# Side-chain edits to a minibinder for a Candidatus Kentron acetyltransferase

The target is an acetyltransferase of the isoleucine patch superfamily, from unclassified Candidatus Kentron.

Target sequence: MLGNSRLIINGNFEIYPGAHIIIRENAILTLGSGFTNRHLKIRCLHRIDIGHDVAISENVTIWDGDAHEMGYQGYVKMAPVSIGNRVWIGTNVIILKSVTIGDSAVIEAGSVVTRNVPPNSLAAVIPPELLARLRLRPMNHNPALVKRR

Starting binder sequence: MRRRRRRRLGKEGLQGEVGGMVLRGELPEDPEESREYAQEVYEEIKNRPDAREQFERGLILAAAAEREPSLSPENIRRIRLLKEALLEAYERLR

Modelled complex:
């Protein structure tokens, strides 16, 4: 009996060479619009949604599940990943299961995203001299929202 | 001197436009082109209620891009020029 994997594209999404996209049986990958640079890696075991006007740099990895089942109570092997609209994702970023990245977030290169990132969050290091000249609210700038590689 | 024709900001805003230029290597090549780009953005949006936020988002993206390990030294130099030009325009906002 064959299951169905689905790729849904709701806009123009440019994918540069070297992409490795796996969509497992009965999994759904939804792409809105935007651009990915080379070597995008997607392993969609359950559900991954990517919104509109998303900019993804080189060698980004997006997994909604673990490669191996772990044998502890309360373990969830797969959980959906959602990436909002107008999100920037830097080079070598890894996005893990169950993460929601809110609209307009900026994720600095080399980050490992293991927790939800609120909308408009600037999960990046900002040079102090630039930060002093901007009128940012604390909620918008929080480099600790992500782990660095 | 060759000037690239600029389109109005799309739905992705200044953050998205700058991000696209960084990823595609389509950055202004020198200080004059950077200032012309920033001035065109400034004139387009200076009277919008979100002008300050748009510039701030573009500036933060440019700062994040300076830390992109995949970019050439030349592109890093161009990002810095663009960041400075955008900051000068930002500081002229009311």

All structures and binding effects described here are computed, and however plausible, none has been measured.

## Q to M at position 15 and G to R at position 19

Editing Q to M at position 15 and G to R at position 19, both in the binder's first helix, is predicted to make it bind much more tightly. The old residues only graze the target. M15 now rests against target L122, while R19 forms a salt bridge with target D53 and hydrogen bonds to the backbone of D53, R86 and V87. Either edit could explain the gain, and both enter the working design.

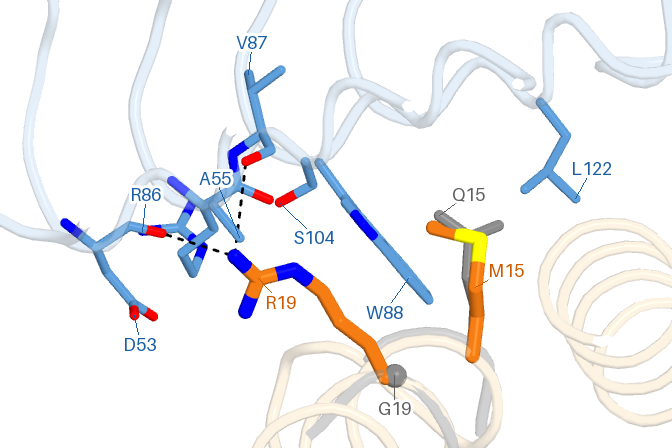
Q to M at position 15 and G to R at position 19 near target D53, R86 and L122, with old side chains gray (overlaid on the new pose), new ones orange and target residues blue. Only one of the repeated predictions is pictured each time, with dashes for its possible hydrogen bonds; a bond that most other predictions lack is treated as absent in the text.

## L to M at position 23 and E to D at position 68

The variant with L to M at position 23 and E to D at position 68 is computed to be strongly unfavorable. In the first helix, M23 keeps target A55 but loses W88. In a loop, the shorter D68 still hydrogen bonds to target T91 but no longer reaches G90. Even these conservative edits appear to loosen the fit, and neither is kept.

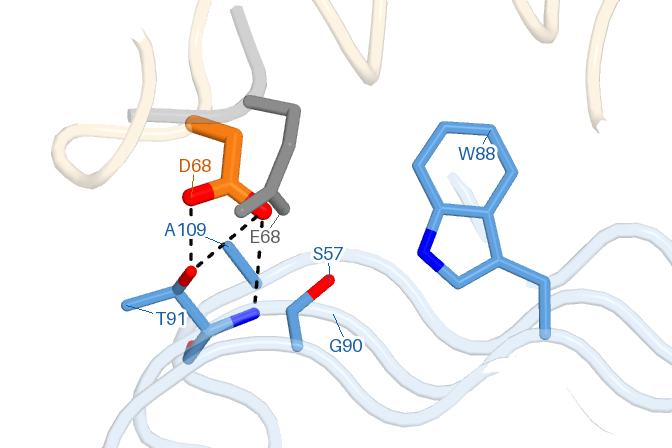
E to D at position 68, with target G90 and T91.

## R to W at position 57 and P to Y at position 69

With R to W at position 57 and P to Y at position 69, predicted binding is far weaker. In the working design, R57 of the third helix hydrogen bonds to the backbone of target N120 and touches L122, and loop residue P69 meets target T91. The variant cannot be placed reliably, so a poor fit of the bulky rings is only a guess. Both edits are dropped.

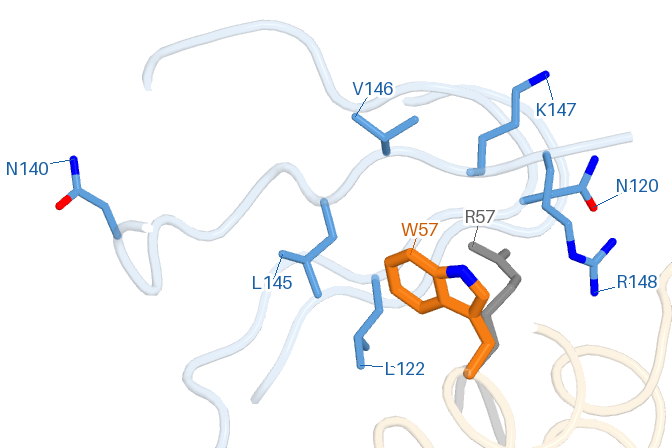
R to W at position 57, with target N120 and L122.

## L to V at position 87 and R to K at position 94

Combining L to V at position 87 with R to K at position 94 is computed to be unfavorable. L87, in the fourth helix, spans target L130 and R133, whereas the shorter valine reaches only R133. The terminal K94 gives up a marginal contact with target R135. Reduced nonpolar coverage is a plausible cause, and the working design stands.

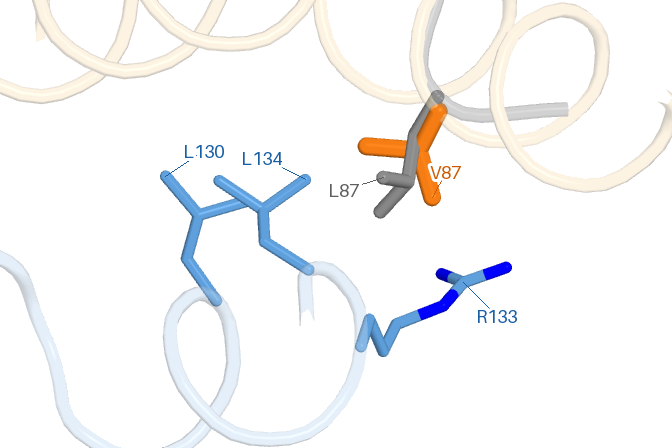
L to V at position 87, with target L130, R133 and L134.

## R to Q at position 19 and R to D at position 67

A variant carrying R to Q at position 19 and R to D at position 67 is predicted to bind much more weakly. The edits remove the charges that pair with target D53 and E108, respectively, and aspartate in the third helix could repel E108. No trustworthy complex emerges to confirm this reading. Both arginines stay.

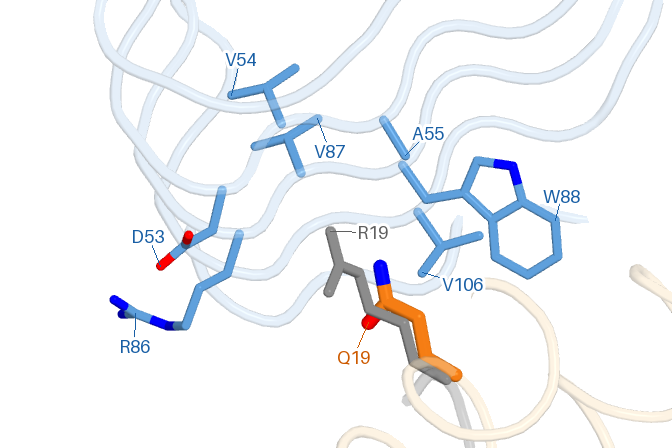
R to Q at position 19, with target D53, R86 and V87.

## L to T at position 23 and E to N at position 84

L to T at position 23, together with E to N at position 84, is computed to be unfavorable. T23 still touches target A55 and W88, but N84, in the fourth helix, cannot maintain the salt bridge to target R133. Binder R19 also shifts, losing its hydrogen bonds to the target backbone at D53 and V87. Either disturbance may matter, and the edits are discarded.

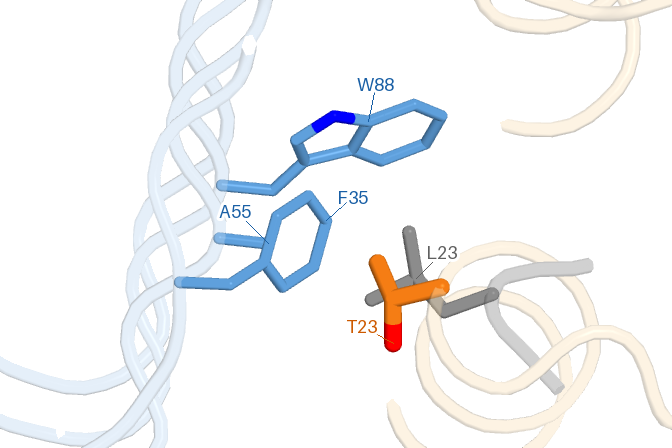
L to T at position 23, with target F35, A55 and W88.

## L to V at position 59 and L to F at position 61

The binder is predicted to bind more tightly with L to V at position 59 and L to F at position 61, both in the third helix. V59 settles against target L130 and L134, which leucine only brushed. F61 trades target L122 for W88 and V106, a nonpolar surface well suited to an aromatic ring. Binder M15 and L23 also gain target V106 and F35, respectively. The pair is carried forward.

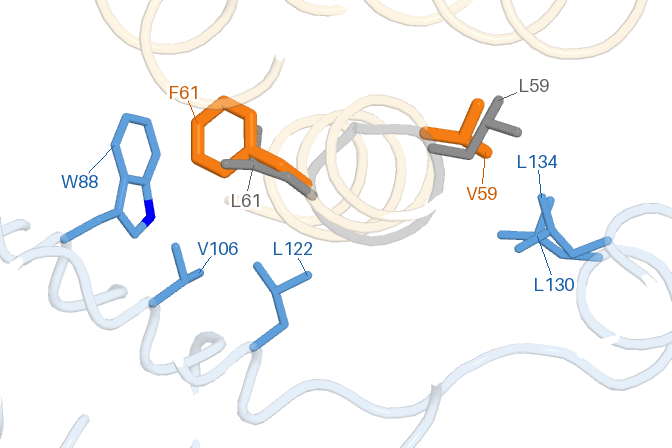
L to V at position 59 and L to F at position 61, with target W88, V106, L130 and L134.

## I to T at position 60 and R to H at position 67

Editing I to T at position 60 and R to H at position 67 proves strongly unfavorable in the computation. I60, in the third helix, covers target L122, I126 and L134, but the smaller, polar threonine retains only I126. H67 loses the salt bridge to target E108 and the hydrogen bond to the V125 backbone. Both losses probably contribute, and neither edit is retained.

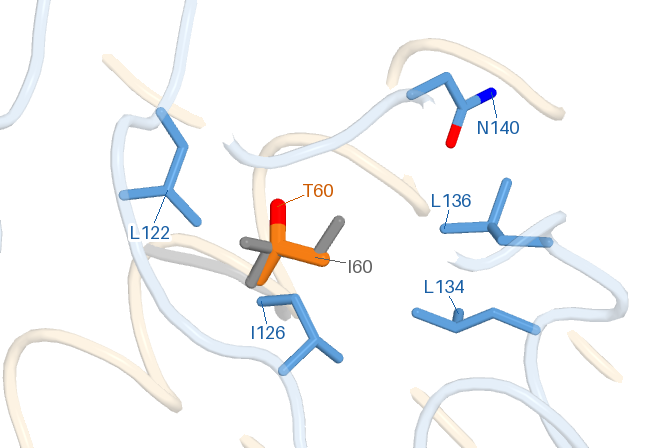
I to T at position 60, with target L122, I126 and L134.

## E to I at position 56 and E to V at position 84

Weaker binding is predicted for E to I at position 56 with E to V at position 84. I56, in the third helix, firms up a faint contact with target L136, while V84 forfeits the salt bridge to target R133. The added nonpolar contact apparently fails to offset the lost charge pair, so both glutamates remain.

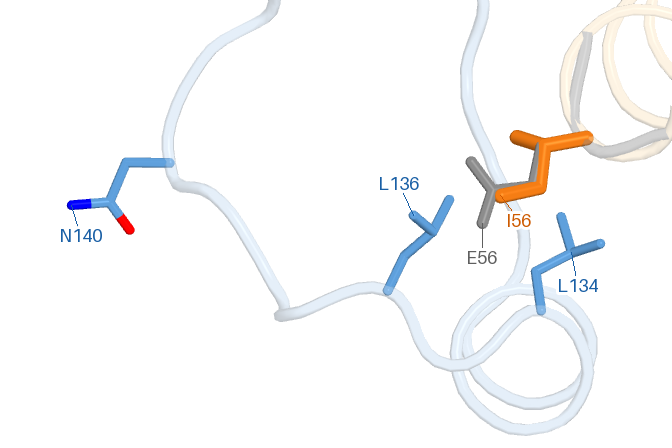
E to I at position 56, with target L134 and L136.

## R to G at position 19 and E to R at position 84

R to G at position 19 and E to R at position 84 are together computed to be highly unfavorable. Glycine removes the side chain that meets target D53, R86 and W88, and arginine puts a positive charge where glutamate paired with target R133. The variant's placement is too uncertain to test either explanation, and it is set aside.

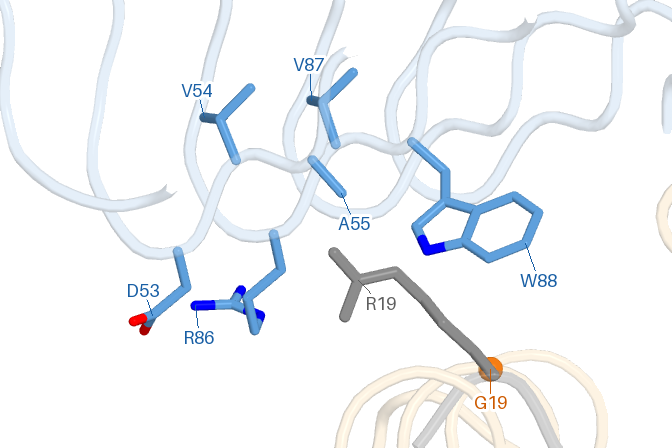
R to G at position 19, with target D53, R86 and W88.

## L to E at position 87 and E to R at position 91

With L to E at position 87 and E to R at position 91, both in the fourth helix, the binder is predicted to bind far more weakly. E87 gains a salt bridge to target R133 but abandons L130 and L134. Meanwhile, R91 and the unedited binder E84 lose their bridges to R133. The new charge pair seems a poor exchange, and the working design is unchanged.

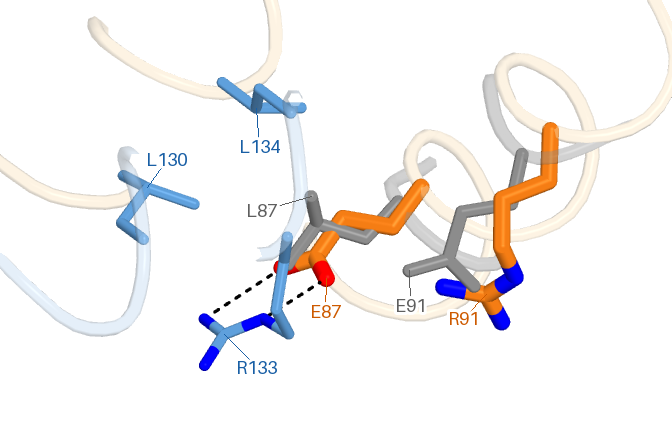
L to E at position 87 and E to R at position 91, with target L130, R133 and L134.

## R to G at position 19 and V to L at position 59

Restoring two starting residues, R to G at position 19 and V to L at position 59, is computed to be very unfavorable. G19 makes no lasting contact, and L59 keeps target L130 but loses L134. Because an earlier working design accommodated L59, the missing arginine is the likelier main cause. Neither edit is adopted.

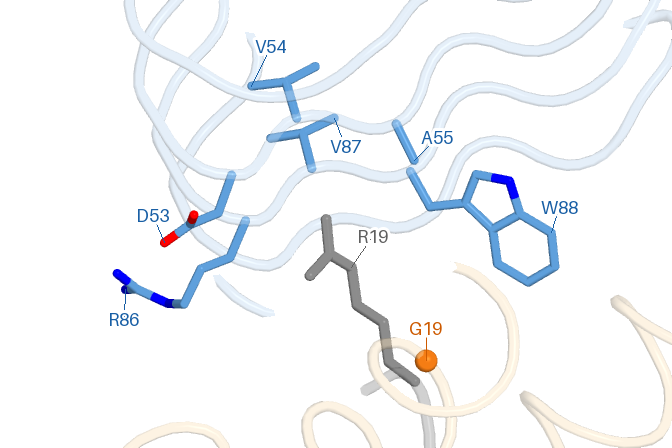
R to G at position 19, with target D53, R86 and W88.

## A to V at positions 64 and 65

Editing A to V at position 64 and A to V at position 65 is computed to be favorable. These third-helix alanines scarcely reach the target. V64 now lies against target V106 and E108, and V65 against W88, suggesting that slightly larger nonpolar groups fill spare room. Binder S70 also gains a hydrogen bond to target S57. Both valines join the working design.

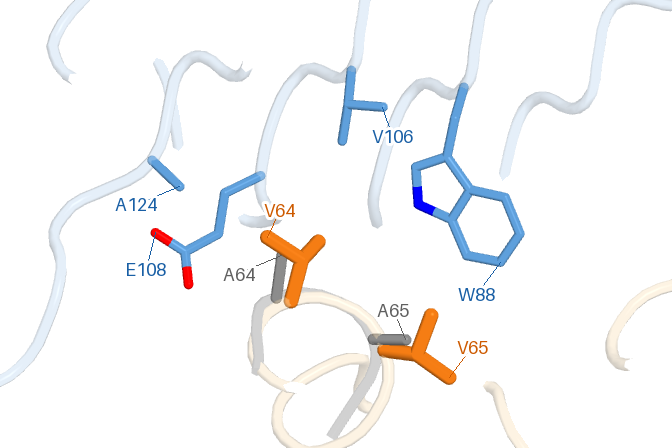
A to V at positions 64 and 65, with target W88, V106 and E108.

## E to Q at positions 12 and 53

E to Q at position 12 and E to Q at position 53 leave predicted binding essentially unchanged. Loop residue Q12 replaces a salt bridge to target R86 with hydrogen bonds to R86 and S104, which may compensate. Binder position 53, in the third helix, loses only a glancing contact with target R148. The edits are not taken up.

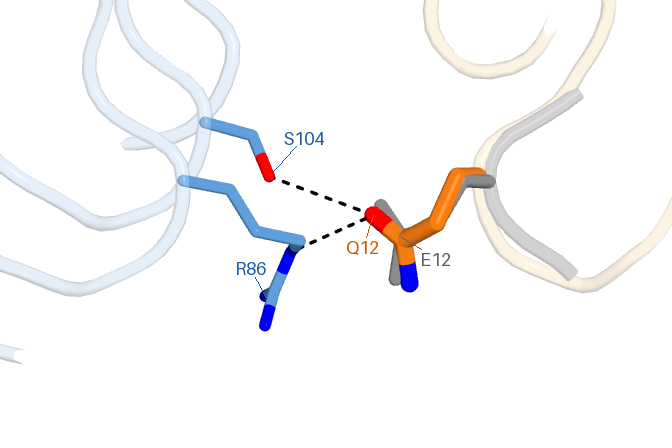
E to Q at position 12, with target R86 and S104.

## L to M at position 23 and S to G at position 70

The variant with L to M at position 23 and S to G at position 70 is predicted to bind more weakly. Methionine again loses target W88, though it holds F35 and A55. In the loop, G70 lacks the hydroxyl that bonded to target S57 and also leaves E58. The two effects cannot be separated, and both edits are dropped.

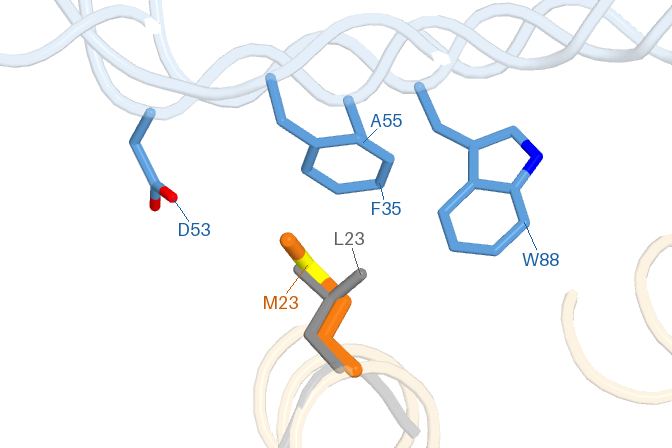
L to M at position 23, with target F35, A55 and W88.

## R to Y at position 19 and Y to K at position 90

The computed effect of R to Y at position 19 with Y to K at position 90 is strongly unfavorable. Y19 hydrogen bonds to the target backbone at D53, A55 and V87, but has no charge to pair with D53, and binder L23 loses target A55 and W88, perhaps crowded out. K90, in the fourth helix, still touches target L134 but loses the hydrogen bond to its backbone. The working design stands.

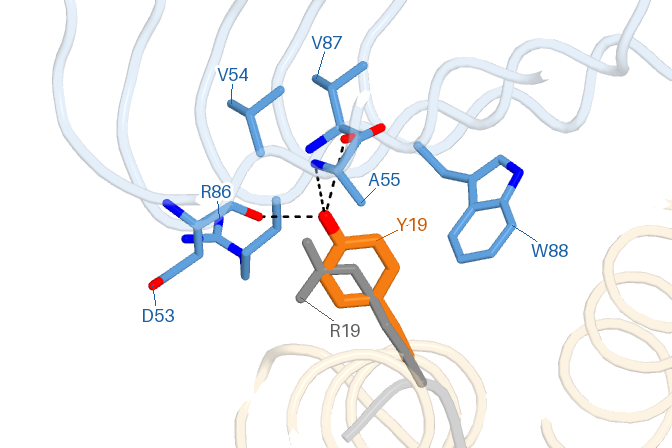
R to Y at position 19, with target D53, A55, V87 and W88.

## E to T at position 56 and R to H at position 57

E to T at position 56 with R to H at position 57 is computed to be roughly neutral. T56 exchanges a salt bridge to target R148 for contact with L136, and H57 keeps target L122 while releasing N120. These polar interactions may therefore be dispensable, but the variant is not carried forward.

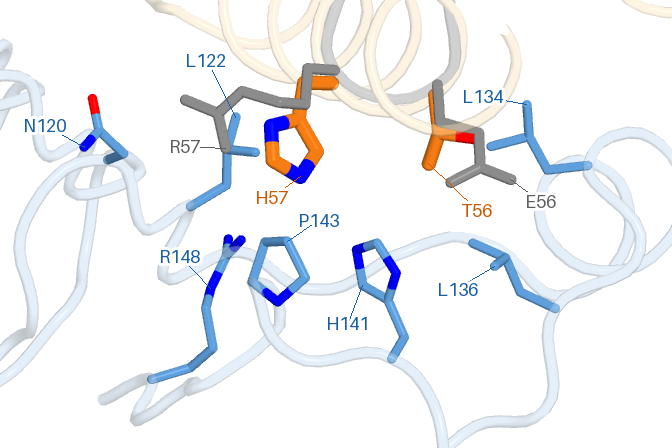
E to T at position 56 and R to H at position 57, with target N120, L122, L136 and R148.

## R to T at position 19 and L to E at position 87

Much weaker binding is predicted for R to T at position 19 with L to E at position 87. T19 loses target D53 and R86 and merely grazes V106. E87 again pairs with target R133 at the expense of L130 and L134. Both edits plausibly contribute, and neither is kept.

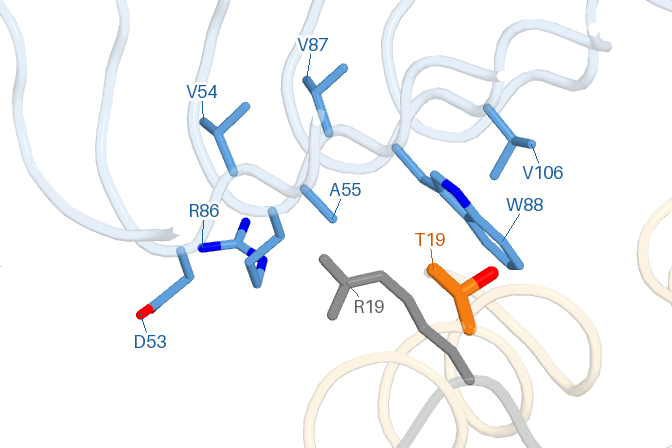
R to T at position 19, with target D53, R86 and V106.

## The final design and what the target favors

The best design overall carries M15, R19, V59, F61, V64 and V65. It has a confidently modelled interface and is predicted to bind much more tightly than the starting binder.

Final binder sequence: MRRRRRRRLGKEGLMGEVRGMVLRGELPEDPEESREYAQEVYEEIKNRPDAREQFERGVIFAAVVEREPSLSPENIRRIRLLKEALLEAYERLR

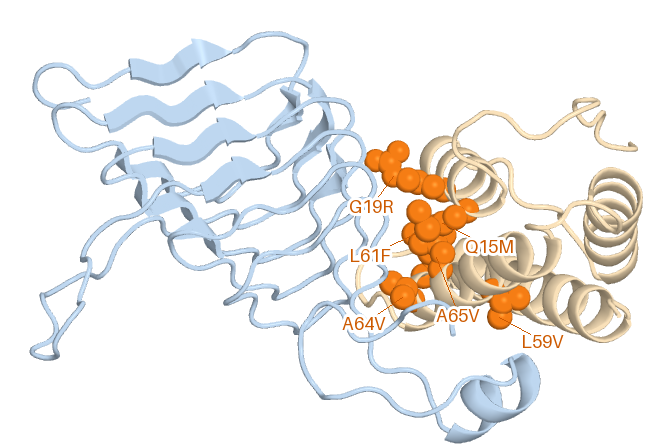
The whole final complex, with the target pale blue, the binder pale orange and side chains that differ from the start as orange spheres.

Since all edits came in pairs, individual preferences are inferred. The predictions favor broad nonpolar coverage. Binder L23, F61 and V65 surround target W88, while M15, F61 and V64 cover V106. Binder V59, I60, L87 and Y90 meet the patch formed by target L122, I126, L130 and L134.

Around these surfaces, the predictions favor complementary charges: arginine at binder position 19 for target D53, arginine at 67 for E108, and glutamates at 84 and 91 for R133. Loop residues E68 and S70 add hydrogen bonds to target T91 and S57. Binder positions 12, 53, 56 and 57 appear more forgiving, at least of the polar replacements tried.

The predictions argue against replacing binder R19 or R67, removing the acids that face target R133, and putting smaller or polar side chains at binder positions 60 and 87. They also disfavor variants with methionine or threonine at 23, or with large aromatic rings at both 57 and 69.